A tyrosine on a helix, flanked by hydrophobic side chains and facing a set of strands, marked the centre of the site studied here. The target was an alpha-glucosidase C-terminal domain-containing protein from Enterococcus thailandicus, and the binder was a nanobody. All structures and binding outcomes were computed, not measured.

Target sequence: INVEQALTDSSSIFYTYKKLIELRKQNEIVVWGAYRLLEDTPEKVFAYTRELGAEKWLVVTNISEELNEFRMPTPAKEVLVANYELTIESLTGEINLRPYEAFAVRL

Starting nanobody: EVQLVESGGGLVQPGGSLRLSCVGSGRISPGDVMGWYRQAPGQEPEFLARILGKVITDYADSVKGRFTISRDLAKSTVYLQMDYLKPEDTAVYYCNALIFLEADEAWGQGTQVTVSS

Residues were numbered sequentially along each chain, without an antibody numbering scheme. At the start, the central tyrosine, target Y17, touched all three binder loops: G31 and V33 in CDR1, L52 in CDR2, and L98 and F100 in CDR3. Each step made substitutions in the reference, the best nanobody so far, and was compared with it.

Step 1, G31A+V33I in CDR1, raised predicted affinity sharply and became the reference. A31 kept the backbone hydrogen bond to target Y17 and added contact with target F46, while I33 stayed against target F14 and Y17. Binder L101 also gained a backbone hydrogen bond to target Y35. Slightly larger nonpolar groups probably filled this aromatic surface better, although neither substitution could be credited alone.

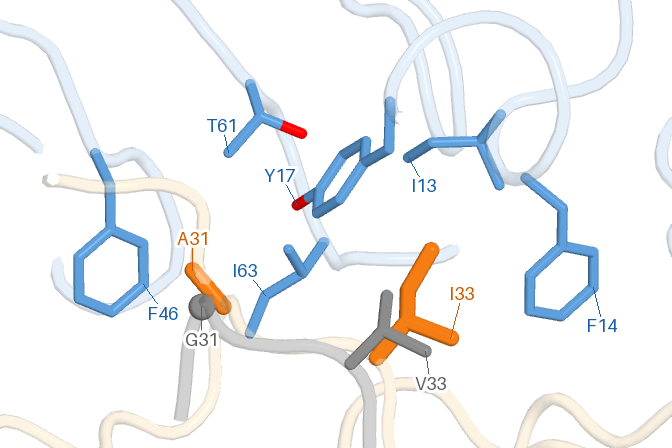
G31A+V33I near target F14, Y17 and F46, with old side chains in gray, new ones in orange and target residues in blue. These views use one predicted model apiece and draw its polar contacts as dashes; the text follows the consensus of the predictions, so the two can differ.

In step 2, A31H+E105Y, predicted affinity fell steeply. No reliable binding arrangement emerged. Histidine may have crowded the space beside target Y17 and F46, and tyrosine could not reproduce the salt bridge from CDR3 residue E105 to target K18.

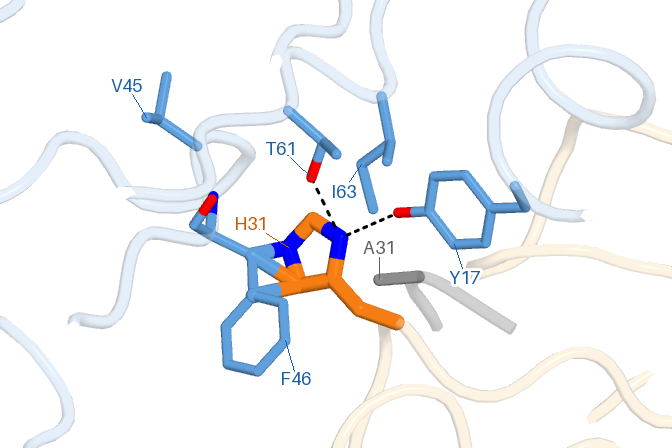
A31H beside target Y17, F46 and I63.

Step 3, I56V in CDR2, left predicted affinity essentially unchanged, and the reference was retained. The shorter side chain lost target F14 but still touched target Y100, suggesting that its F14 contact mattered little.

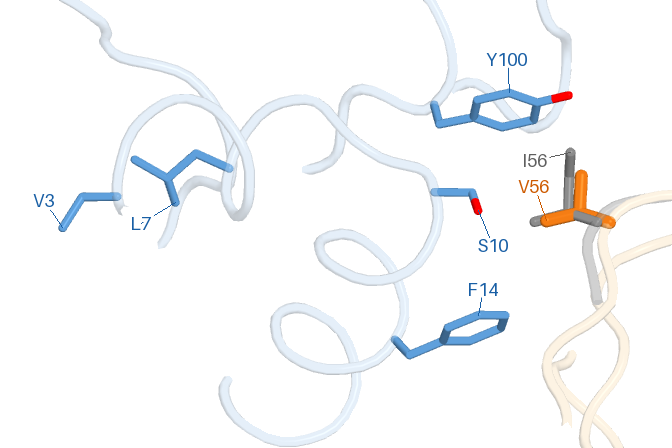
I56V with target F14 and Y100.

With F100D in step 4, predicted affinity dropped sharply. The model could not place the binder with confidence. F100 had occupied a pocket formed by target Y17, L20, F46, Y48, V59, V60 and T61, where a short, charged side chain would probably lose its water without compensation.

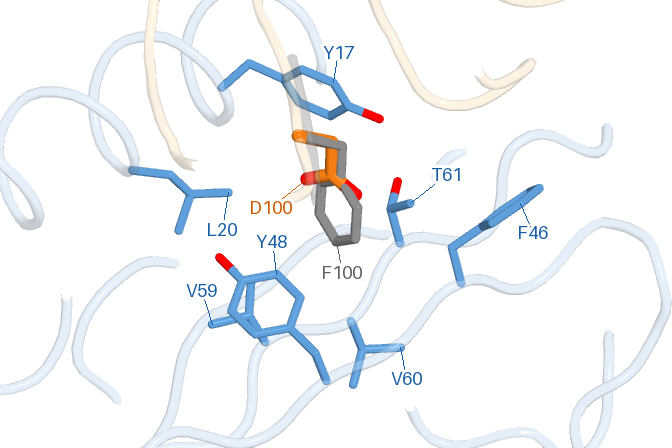
F100D laid onto the reference pose, among target Y17, L20, F46 and Y48.

Step 5, R50Y+F100L, also produced a large fall in predicted affinity. In CDR2, Y50 touched target F14 as arginine had. L100 kept target Y17, F46 and T61 but no longer packed against L20, Y48, V59 or V60. Leucine appeared to underfill the pocket, though R50Y may have contributed.

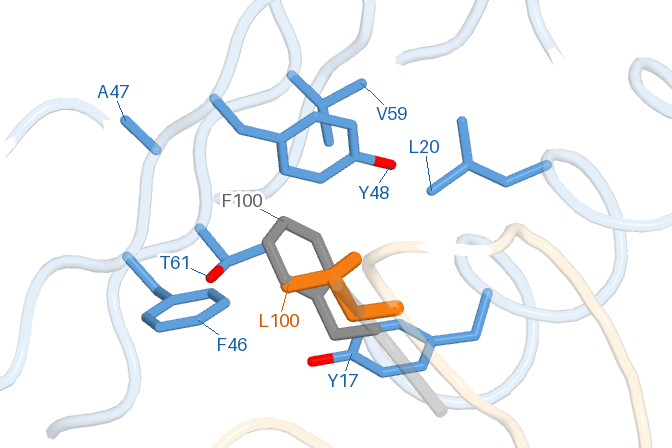
F100L with target Y17, L20, F46 and V59.

E102D+A103G in CDR3, step 6, lowered predicted affinity greatly. No dependable pose was obtained. A103 had rested against target R24, which E102 only grazed. Glycine removed that methyl group and may have loosened the loop, but its effect was not separated from that of aspartate.

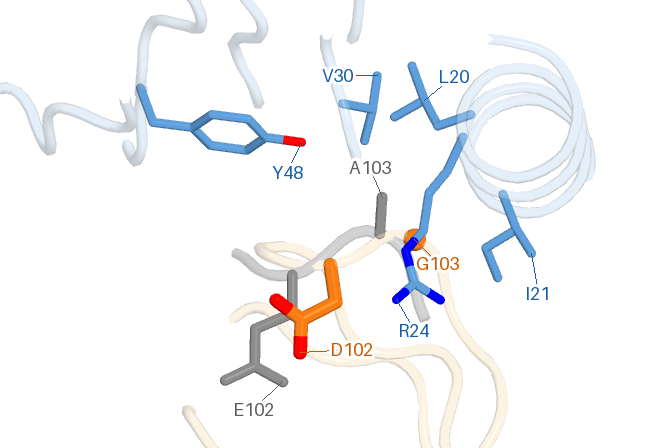
E102D+A103G laid onto the reference pose, near target I21, R24 and Y48.

Predicted affinity fell with F100W in step 7. Tryptophan reached target A102 and hydrogen-bonded to the backbone of target F46, but gave up packing against F46 and Y48. Together with the aspartate and leucine variants, this suggested a pocket matched to the size and shape of phenylalanine.

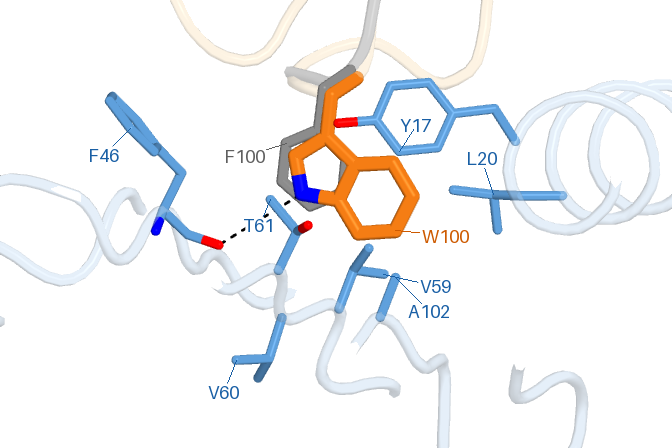
F100W among target Y17, F46, V59 and A102.

Step 8, L98V+F100L, reduced predicted affinity. V98 held target Y17 and I21 but lost K18, and L100 packed only against target Y17 and Y48. The salt bridge from binder E105 to target K18 also disappeared. Shrinking both CDR3 side chains probably left the helix less well covered.

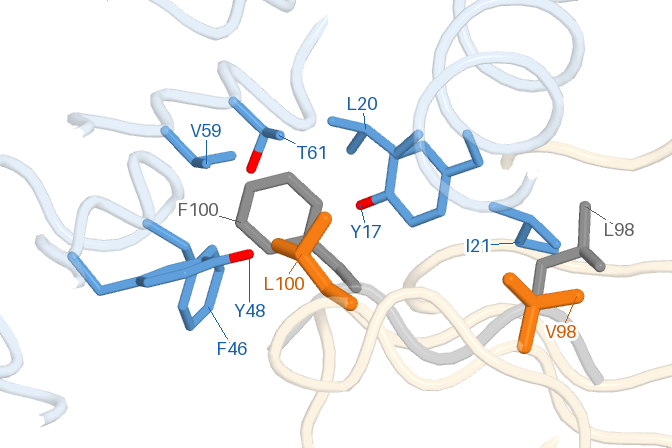
L98V+F100L with target Y17, I21 and Y48.

In step 9, A103S, predicted affinity again fell. Serine stayed against target R24 and added a hydrogen bond to target Y48, so the contacts did not explain the loss. The cost of removing water from the hydroxyl may have outweighed the new bond.

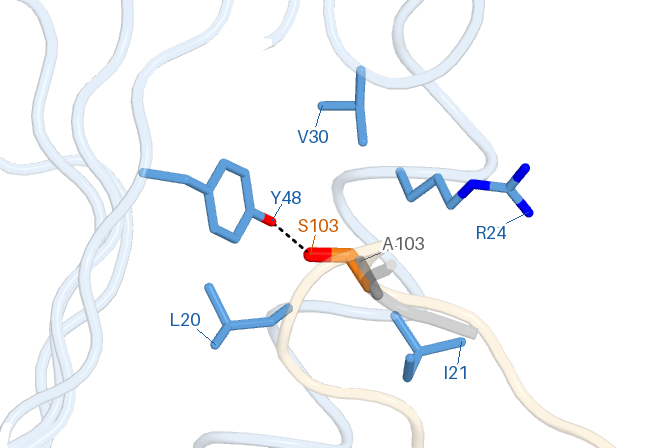
A103S near target R24 and Y48.

Step 10, D58R in CDR2, raised predicted affinity and supplied the new reference. Aspartate had lain against target F14, whereas arginine merely brushed target S11. Binder L98 gained contact with F14 as I56 lost it. Removing a carboxylate from beside the aromatic ring may have helped, since arginine made no strong contact of its own.

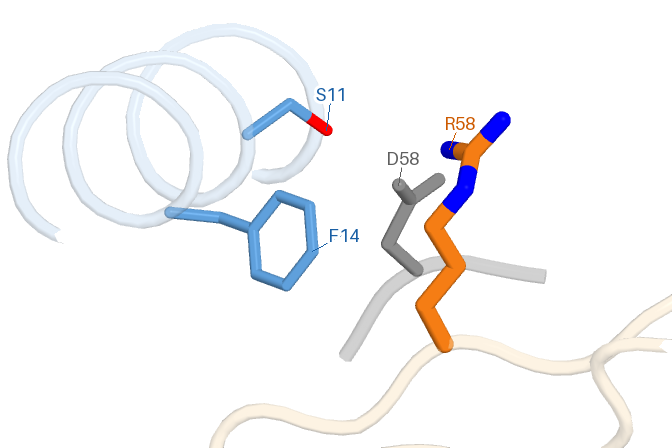
D58R with target S11 and F14.

A steep fall in predicted affinity followed I33E in step 11. Glutamate retained target F14 but lost Y17, and binder L101 lost its hydrogen bond to target Y35. A charge probably suited this aromatic patch much less than the branched hydrocarbon it replaced.

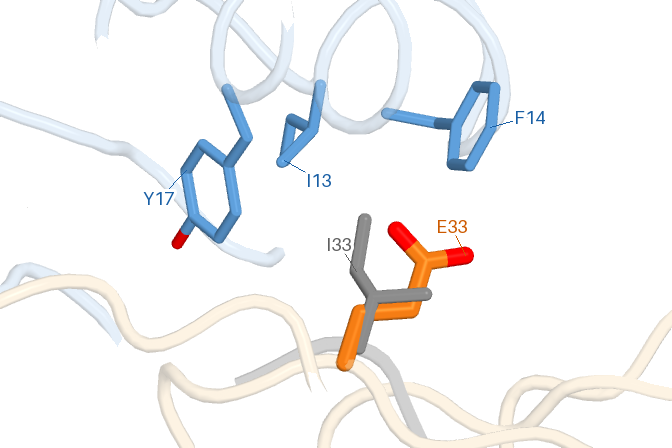
I33E beside target I13, F14 and Y17.

Step 12, A31I+M34V, cut predicted affinity substantially. I31 kept alanine's contacts and reached target I63, while binder position 34 made no lasting target contact in either form. However, binder P30 lost target F46, and binder F100 lost target L20. The added bulk may have displaced neighbours, although an internal effect of M34V remained possible.

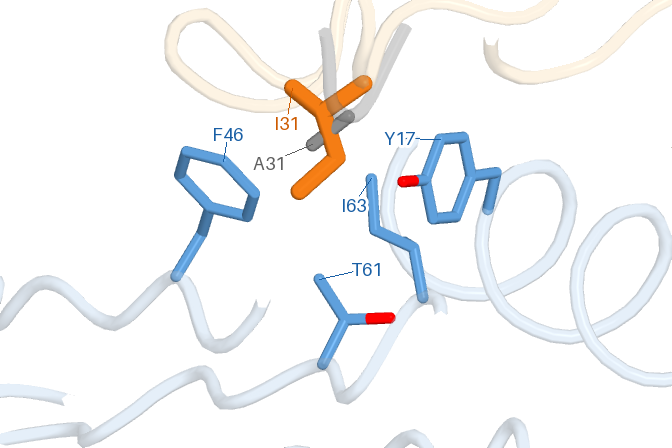
A31I with target Y17, F46 and I63.

With T57Y+D104L in step 13, predicted affinity rose, and both substitutions entered the reference. Position 57 in CDR2 had no persistent target contact before or after. In CDR3, L104 gave up the salt bridge to target R24 but still packed against it. The nonpolar stem of arginine may have suited leucine, but the contacts did not establish which substitution helped.

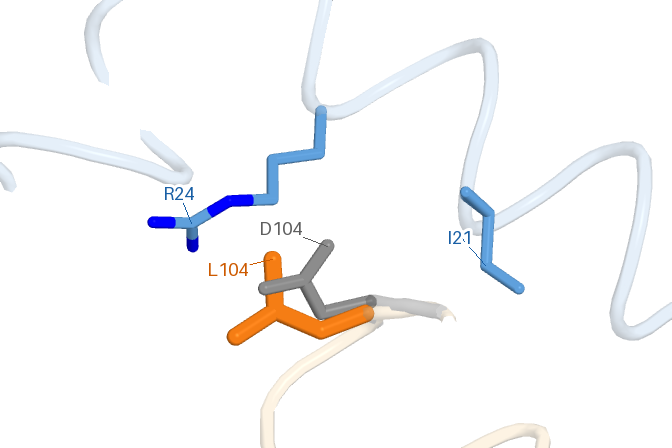
D104L near target I21 and R24.

Step 14, S29F+I33V, lowered predicted affinity sharply. Serine had only skimmed target F46, and F29 now packed against target L37. V33 kept target Y17 but lost I13 and F14, while binder R27 lost its hydrogen bond and packing with target Y35. The new contact apparently did not offset these losses around CDR1.

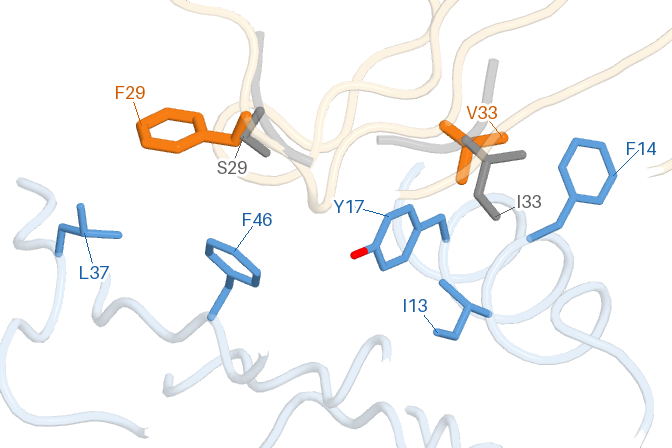
S29F+I33V with target I13, F14, Y17 and L37.

Predicted affinity fell heavily in step 15, A31G+R58D, which restored two starting residues. G31 kept its backbone bond to target Y17 but lost F46, and D58 returned to target F14 as binder L98 left it. This agreed with steps 1 and 10 without apportioning the loss.

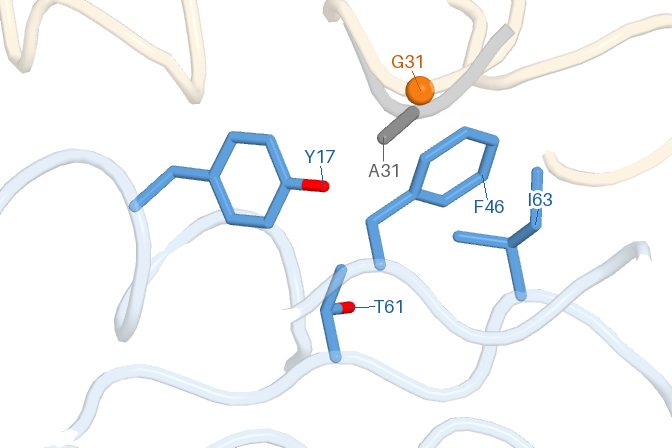
A31G beside target Y17 and F46.

A31W alone, in step 16, caused a large drop in predicted affinity. Tryptophan preserved the contacts with target Y17 and F46, but binder P30 lost F46 and binder R27 lost target Y35. The large ring probably pushed the rest of CDR1 out of place.

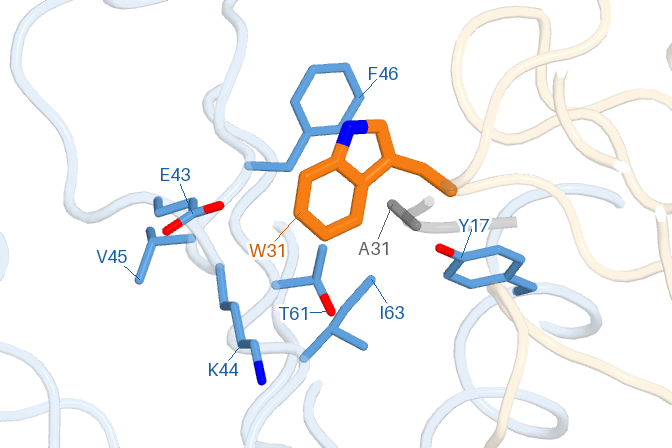
A31W among target Y17, F46 and I63.

In step 17, P30D+R50V, predicted affinity declined steeply. D30 stayed on target F46 and formed a salt bridge with target K44, and V50 still touched target F14. Binder R27 again lost target Y35. Proline may have been holding CDR1 in shape, but R50V could also have been responsible.

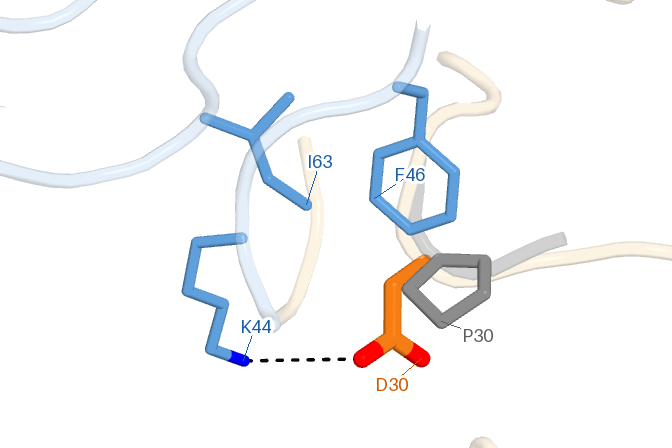
P30D with target K44 and F46.

Step 18, A31W+F100V, sent predicted affinity far below the reference. W31 reached target I63, but binder P30 again lost target F46. V100 kept its backbone bond to target Y48 yet packed only against target Y17 and F46. The pair probably combined crowding in CDR1 with an underfilled pocket.

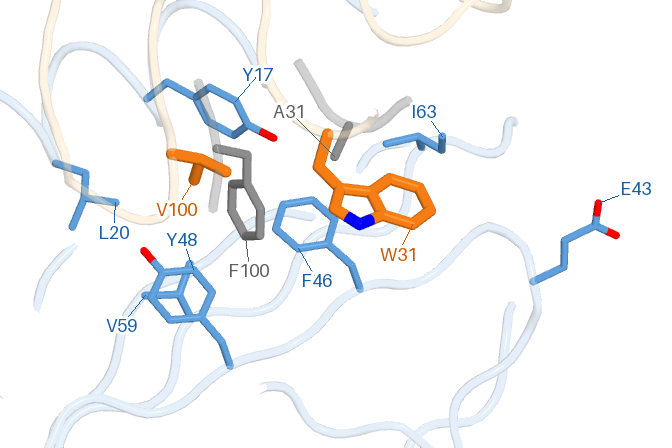
A31W+F100V with target Y17, F46, Y48 and I63.

The best design overall was that of step 13, carrying G31A+V33I+T57Y+D58R+D104L. Its interface was modelled with confidence, and its predicted affinity was far above that of the starting nanobody.

Final nanobody: EVQLVESGGGLVQPGGSLRLSCVGSGRISPADIMGWYRQAPGQEPEFLARILGKVIYRYADSVKGRFTISRDLAKSTVYLQMDYLKPEDTAVYYCNALIFLEALEAWGQGTQVTVSS

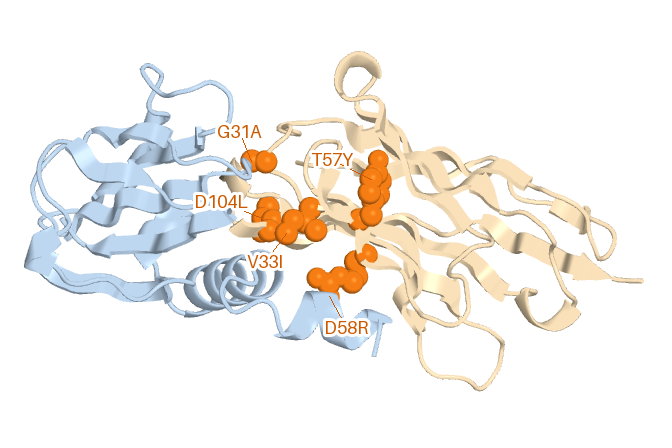
The final complex, with the target in pale blue, the binder in pale orange and side chains that differ from the start as orange spheres.

Overall, the predictions favored close nonpolar packing around target Y17. They preferred phenylalanine at binder position 100, in the pocket between helix and strands, alanine at 31 against target F46, and isoleucine at 33 against target I13, F14 and Y17. The best design also kept L98 along the helix, P30 on target F46, R27 on target Y35 and E105 paired with target K18, although these were not tested individually. Beside target R24, alanine was preferred at 103, and a salt bridge from 104 appeared dispensable. Arginine was favored over aspartate at 58, while position 56 tolerated valine.

The predictions argued against acidic side chains at binder positions 33 and 100, bulk at 31, and either a smaller or a larger side chain at 100. New hydrogen bonds or salt bridges did not by themselves raise predicted affinity, and preserving the fit of the surrounding loops appeared to matter more.